# Fitting a minibinder to the edge of TabA

A histidine, the only aromatic residue in its site, sits in a loop just past a short strand of biofilm protein TabA from Martelella. Around that strand lie a helix and an acidic loop, and an 81-residue minibinder is modelled against all three.

Target, possibly a single domain of TabA: MITGHLDCLQRAGNEFPDAVFSVLDALAVMDFHDIEDGEIALAGHGLTARLFSLQTHPREAGKAESHLENIDIHLVVSGAEKIVQAPLTDAVDATRQGQHENDNLFYDLPAEPVTAVTLKPGDFAVLFPWDLHAPGCSVPGEDSVRKVVVKLPLASLKAG

Starting binder: GFFTVRVRVRLRKGEDLFERMERLAAEVRAANAEFLRRQGDDEPPRVAVAAQMRDGEVIFSASVRRADRALLERLAEILRR

Predicted complex (target, then binder):
Amino acid sequence: MITGHLDCLQRAGNEFPDAVFSVLDALAVMDFHDIEDGEIALAGHGLTARLFSLQTHPREAGKAESHLENIDIHLVVSGAEKIVQAPLTDAVDATRQGQHENDNLFYDLPAEPVTAVTLKPGDFAVLFPWDLHAPGCSVPGEDSVRKVVVKLPLASLKAG
Amino acid sequence: GFFTVRVRVRLRKGEDLFERMERLAAEVRAANAEFLRRQGDDEPPRVAVAAQMRDGEVIFSASVRRADRALLERLAEILRR
């Protein structure tokens, strides 16, 4: 998992994979307050971003997910959320409850230890296929989040 | 801040949205690079080209870090091609 803020992106140097940095840099140049919720096609990688709002939920009501072939890039535009993350170890993967559509795998969150990250406007999280995650968790004082999600093929990292 | 130009167009019959966007992004980047060079700025251009489908049409947007009125008019022309 990579976390950060768009305001610090240009200071990152070479710490990010090129394909990940390229997507984050494109998002940093955009102004989402004038953009309607929905699918946004992005030039450069043939990628589609989803801009949407959701009501957050208690962590206990959340389900964990991972993706087989895609990296998730999450950016908070307004409101806030917590994302709970744990490593997708072999022992955790053996507890897989199902698969939905082509790329989504579902799990219960493992018992501790887990990581919880709070994302506020301009904060991002990059979630690899080995990052088990439960997004949309409540932050005290915030009931909702408006966010961008981009699915970046893991294979894009090898092309660099 | 950043400067954004938006145009609403109808895709041509059989036109591939992503192919058009790649061509538009290359042209926007080149126009911004030329503008920056004329300003004595040697930093690479930072641009985003995006599209949303709306009511059977496409809204193309181009966002750049620095612009003047002439560049913004040029970007609008590029997005309509």
């Amino acid at each position: 998992m990579i976390t950060g803020h768009l305001d610090c992106l240009q200071r990152a140097g070479n710490e990010f994979p090129d394909a990940v940095f390229s997507v984050l840099d494109a998002l940093a140049v955009m102004d989402f307050h004038d953009i309607e919720d929905g699918e946004i096609a992005l030039a450069g990688h043939g990628l589609t971003a989803r801009l949407f709002s959701l009501q957050t939920h208690p962590r206990e009501a959340g389900k964990a997910e991972s993706h087989l072939e895609n990296i998730d890039i999450h950016l908070v535009v307004s409101g806030a959320e917590k994302i709970v993350q744990a490593p997708l170890t072999d022992a955790v993967d053996a507890t897989r409850q199902g698969q939905h559509e082509n790329d989504n795998l579902f799990y219960d969150l493992p018992a501790e230890p887990v990581t919880a990250v709070t994302l506020k406007p301009g904060d991002f999280a990059v979630l690899f296929p080995w990052d088990l995650h439960a997004p949309g968790c409540s932050v005290p004082g915030e009931d909702s989040v408006r966010k961008v999600v981009v699915k970046l093929p893991l294979a894009s990292l090898k092309a660099g | 801040g950043f400067f954004t130009v938006r145009v609403r167009v109808r895709l041509r019959k059989g036109e591939d949205l992503f192919e058009r966007m790649e061509r538009l992004a290359a042209e926007v980047r080149a126009a911004n690079a030329e503008f920056l060079r004329r300003q004595g700025d040697d930093e690479p251009p930072r641009v985003a080209v995006a599209a949303q489908m709306r009511d059977g049409e496409v809204i193309f947007s181009a966002s750049v870090r620095r612009a003047d009125r002439a560049l913004l008019e040029r970007l609008a022309e590029i997005l309509r091609r």

Every structure here, like every gain, loss or tie, is calculated rather than measured. Each design is built on, and compared with, the best so far, called the incumbent.

## 1. M21W

Met21, in the binder's first helix, lies against target Ala41, Leu42 and Ala43. With M21W, predicted affinity decreases sharply, and no reliable complex emerges. A rigid indole is probably too large for the space over this strand.

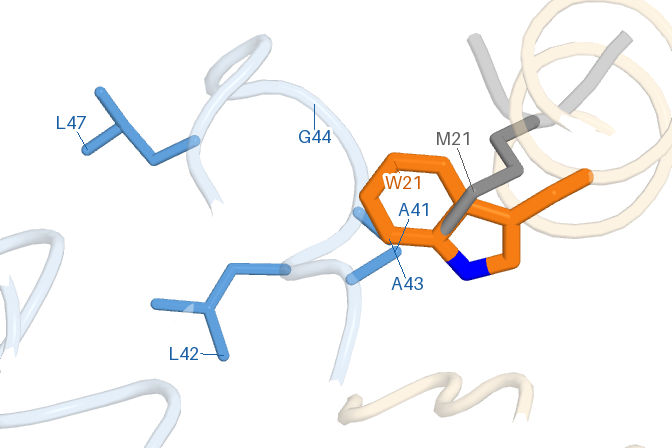
M21W beside target Ala41, Leu42 and Ala43, with the old side chain gray, the new one orange and target residues blue. Dashes in these pictures mark polar contacts in a single prediction; a bond that most other predictions lack is treated as absent in the text.

## 2. F2Y, M21I and A51D

Binder Phe2 touches target Val29, Met21 covers the target strand, and Ala51 pairs its backbone with target Ala41. Replacing all three gives a far poorer predicted binder, with no dependable placement. Aspartate is a poor strand former and might upset the pairing, but no single replacement can be blamed.

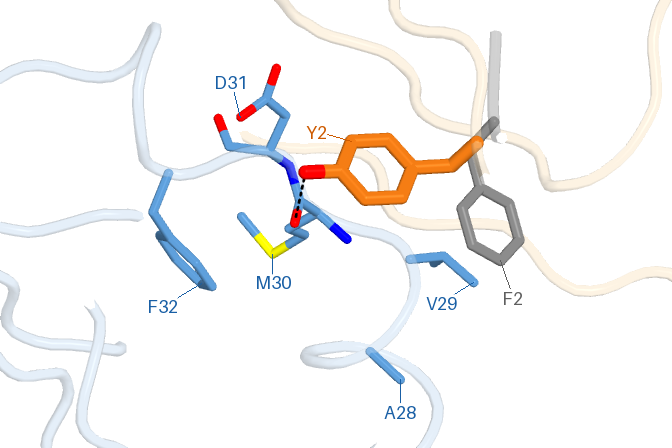
F2Y near target Val29, Met30 and Asp31.

## 3. S61R

Ser61, in the binder's third strand, has no lasting contact with the target. S61R is predicted to boost binding and joins the incumbent. The arginine hydrogen-bonds to the backbone of target Asp34 and rests against Ile35. Its length likely lets it reach a loop that serine cannot.

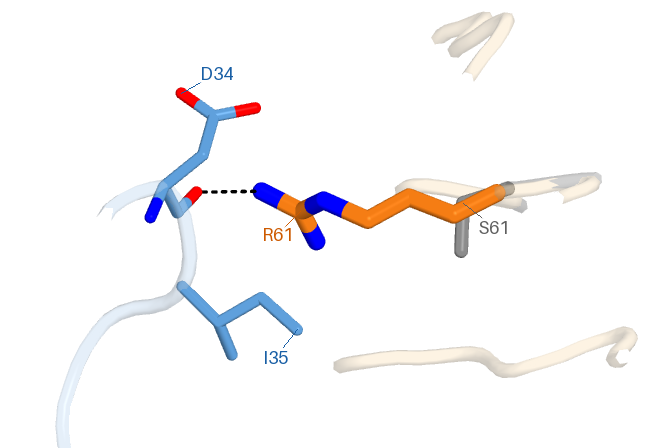
S61R with target Asp34 and Ile35.

## 4. Q52R, R54N and S63L

Binder Gln52 hydrogen-bonds to the backbone of target Glu36 and touches Ile40. Arg54 forms a salt bridge with Glu36 and bonds to the Asp37 backbone, while Ser63 meets Val29. The triple replacement scores far below the incumbent, and its position on the target is uncertain. Disrupted polar contacts with the acidic loop are a plausible cause, though the effects cannot be separated.

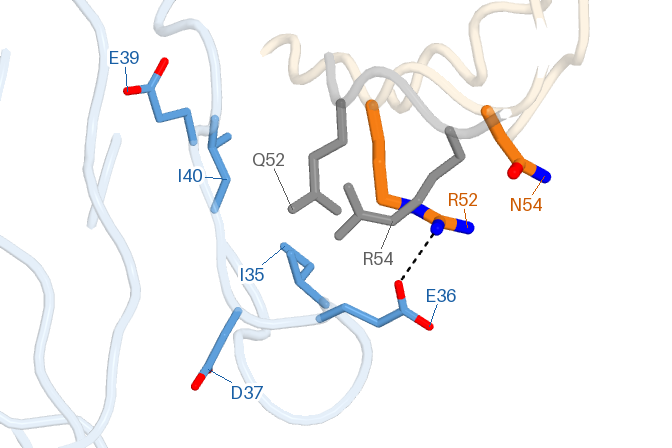
Q52R and R54N near target Glu36, Asp37 and Ile40.

## 5. F2Y

The replacement of binder Phe2, which rests on target Val29, now comes alone. Predicted affinity is essentially unchanged, so Phe2 stays. Tyrosine extends the contact to Met30 and Asp31 and bonds to the Met30 backbone, without evident benefit. F2Y by itself therefore does not explain design 2.

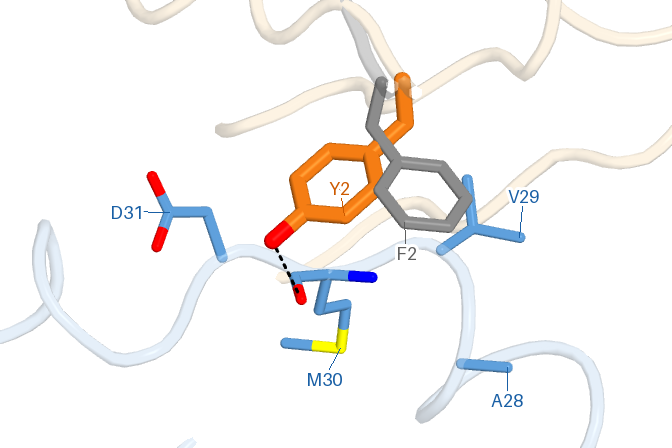
F2Y with target Val29, Met30 and Asp31.

## 6. A25V

Ala25, in the binder's first helix, only grazes target Ala43. A25V scores level with the incumbent and is set aside. Valine sits more firmly on Ala43, but the added surface may be too small to matter.

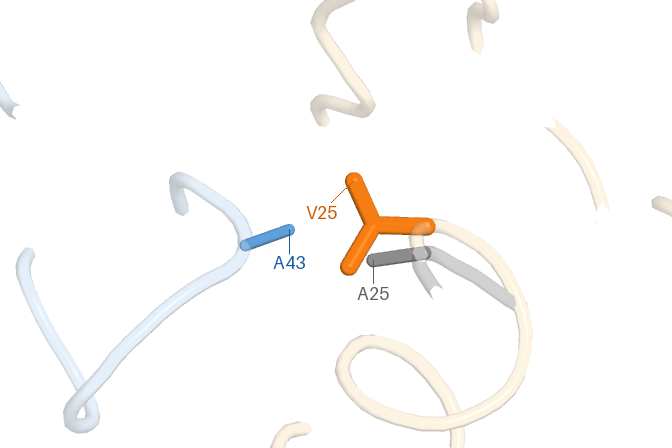
A25V beside target Ala43.

## 7. R61F

Binder Arg61 bonds to the target Asp34 backbone and leans on Ile35. R61F makes little difference to predicted binding, and arginine remains. Phenylalanine keeps the Ile35 contact, while binder Arg6 takes over the hydrogen bond, which may compensate.

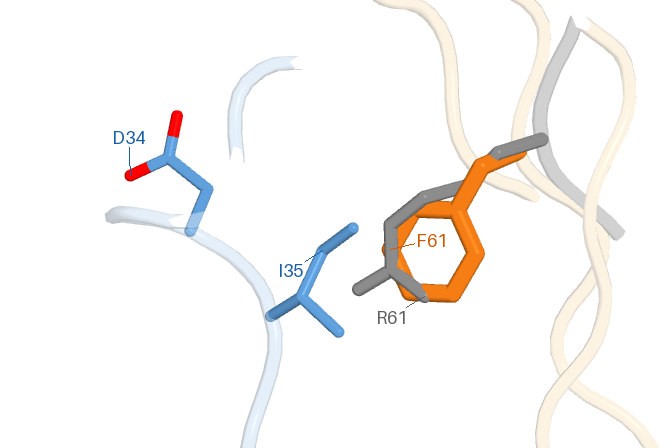
R61F with target Asp34 and Ile35.

## 8. A48G

In the incumbent, Ala48 of the binder's second strand touches target Ala26 and Met30. A48G is neither a better nor a poorer predicted binder, and is not kept. Glycine merely brushes Val29, but binder Ala50 now meets Met30, perhaps offsetting the missing methyl group.

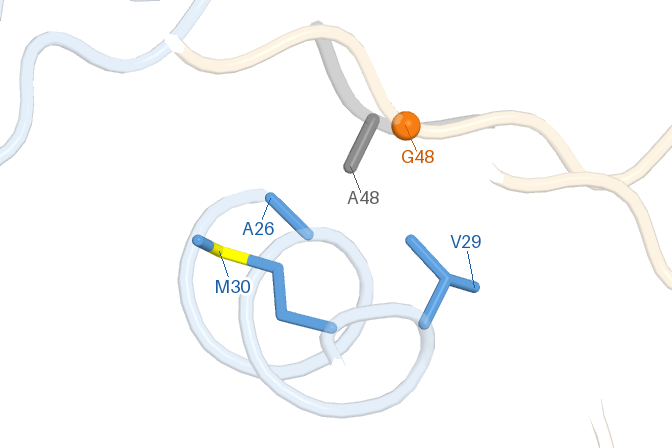
A48G near target Ala26, Val29 and Met30.

## 9. F2I

Phe2, near the binder's N-terminus, contacts target Val29. Predicted affinity increases with F2I, which is carried forward. Isoleucine lies against both Val29 and Met30. Since tyrosine also reaches Met30 without a gain, the advantage probably comes from how the branched aliphatic shape fits the end of the target helix.

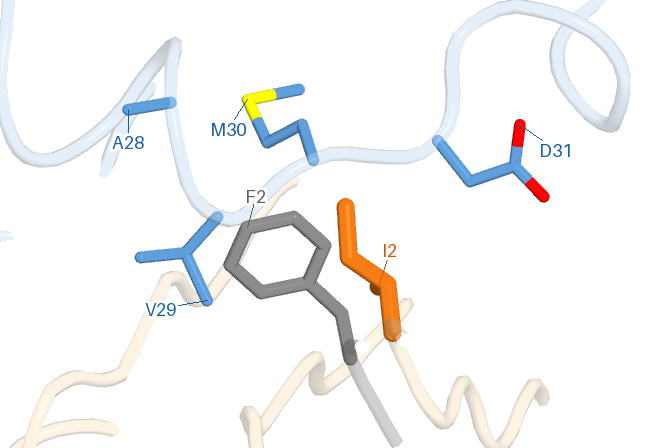
F2I with target Val29, Met30 and Asp31.

## 10. A48Q

A48Q lengthens the small binder side chain that touches target Ala26 and Met30. Predicted affinity holds steady, and the incumbent stands. Glutamine retains those contacts, adds Val29 and hydrogen-bonds to the Ala43 backbone. The cost of partly burying an amide may cancel these gains.

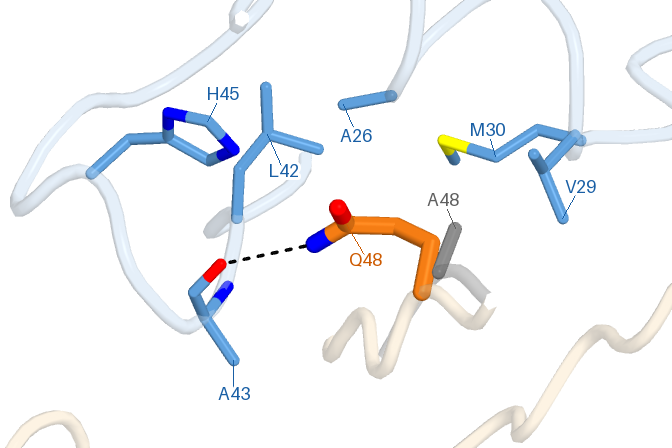
A48Q among target Ala26, Val29, Met30 and Ala43.

## 11. T4S, L17M and A48Q

Binder Thr4 skims target Asp31 and Asp34, Leu17 just reaches Ala41, and Ala48 touches Ala26 and Met30. Together, the replacements make a better predicted binder, and all three enter the incumbent.

Ser4 and Met17 remain marginal to the interface. Gln48 makes the contacts seen in design 10 and also bonds to target His45. Meanwhile, binder Phe18 leaves target Gly46 and Leu47, and binder Arg46 leaves Gln10. A small shift in seating may favor the histidine bond, but A48Q alone is neutral, so the credit belongs to the combination.

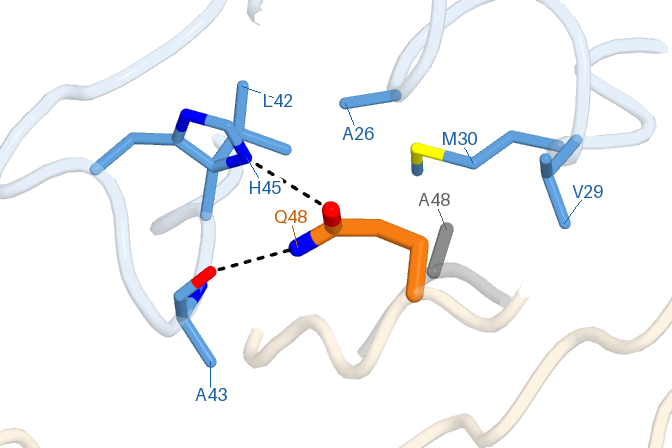
A48Q with target Ala26, Val29, Met30, Ala43 and His45.

## 12. M21L

M21L puts a branched side chain where binder Met21 spans target Ala41, Leu42 and Ala43. The design scores about the same as the incumbent, which keeps methionine. Leucine touches Ala41 and Ala43 but misses Leu42, and binder Val49 no longer packs against Ala43. Unlike tryptophan, leucine is close to methionine in size, which probably explains the tolerance.

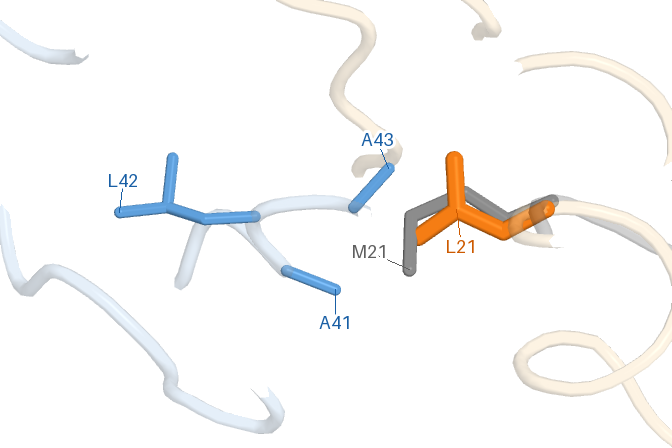
M21L over target Ala41, Leu42 and Ala43.

## 13. E22L

Glu22, in the binder's first helix, rests on target Ala43 and hydrogen-bonds to the Gly44 backbone. E22L is predicted to diminish binding and is discarded. Leucine makes only faint contact with Gly44, and the bond from binder Gln48 to target His45 disappears too. This loop seems to need a polar partner for its backbone.

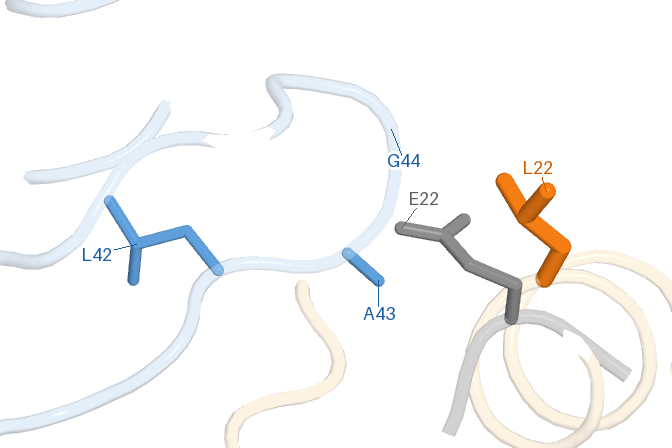
E22L near target Ala43 and Gly44.

## 14. I2V, M21N and S63F

Binder Ile2 now touches target Val29, Met30 and Asp31, Met21 covers the target strand, and Ser63 meets Val29. Replacing the three leaves predicted affinity about where it was, so none is adopted.

Val2 retains only Val29, whereas Phe63 spreads over Val29, Met30, Asp31 and Ile35. Asn21 bonds to the Ala41 backbone and touches Ala43, against which binder Val49 stops packing. Gains and losses may balance here. Position 63 can evidently hold a large residue, so bulk there is an unlikely explanation for design 4.

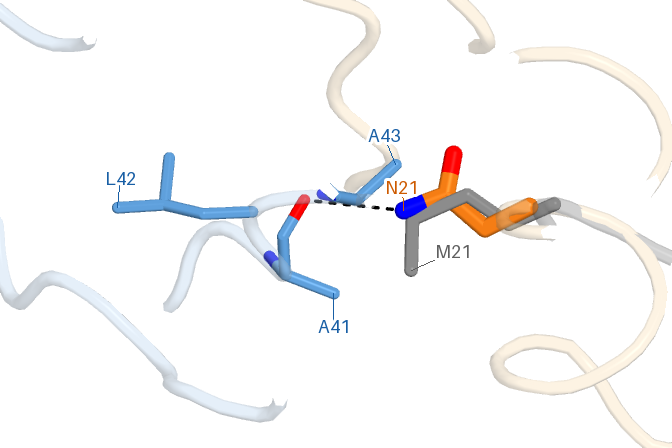
M21N with target Ala41, Leu42 and Ala43.

## 15. R65K

Arg65, in a binder loop, has only glancing contact with target Ala28 and Val29. R65K is neutral for predicted binding, and arginine is retained. Lysine settles against Val29, but swapping long cationic side chains at the rim probably changes little.

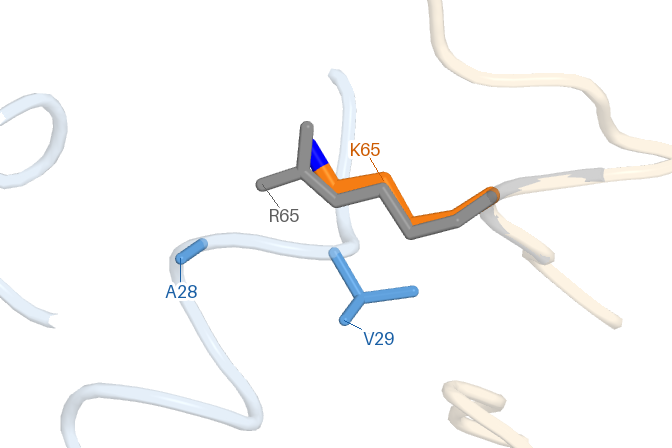
R65K near target Ala28 and Val29.

## 16. R61F

R61F returns on the updated incumbent, where Arg61 still bonds to the target Asp34 backbone and touches Ile35. The predicted result is another tie, leaving arginine in place. Phenylalanine again meets Ile35 and binder Arg6 supplies the hydrogen bond, while Ile2 loses target Asp31. Reaching this loop appears to matter more than carrying a charge at position 61.

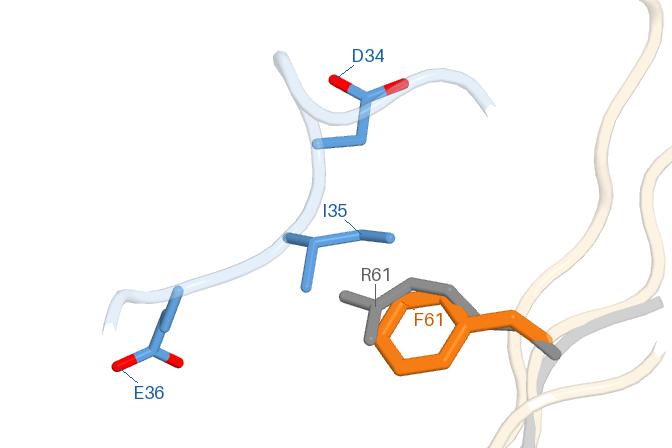
R61F with target Asp34, Ile35 and Glu36.

## What TabA wants from a binder

Design 11 is the best overall. It carries F2I, T4S, L17M, A48Q and S61R, and its confidently modelled complex scores far above the starting design.

Final binder: GIFSVRVRVRLRKGEDMFERMERLAAEVRAANAEFLRRQGDDEPPRVQVAAQMRDGEVIFRASVRRADRALLERLAEILRR

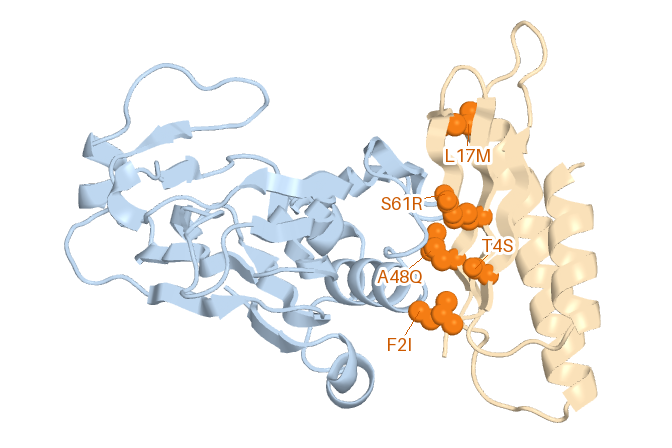
The final complex, with the target pale blue, the binder pale orange and side chains that differ from the start as orange spheres.

The predictions favor a binder that pairs with the target's strand, as the backbones of Val49 and Ala51 do with target Ala43 and Ala41. Binder Phe18 and Met21 cover that strand. Position 21 suits a medium-sized side chain such as methionine or leucine, and tryptophan should be avoided.

Near target Val29 and Met30, isoleucine is preferred to an aromatic ring at binder position 2. The loop containing target Gly44 and His45 favors polar partners: glutamate rather than leucine at position 22, and glutamine at 48, whose gain appears only alongside Ser4 and Met17.

At target Asp34 and Ile35, binder position 61 needs more reach than serine offers, and either arginine or phenylalanine serves. Binder Gln52 and Arg54 engage target Glu36, and Arg46 pairs with Asp25. These contacts seem worth preserving, although none is tested alone. Extra contacts at binder positions 25 and 65 bring no predicted reward.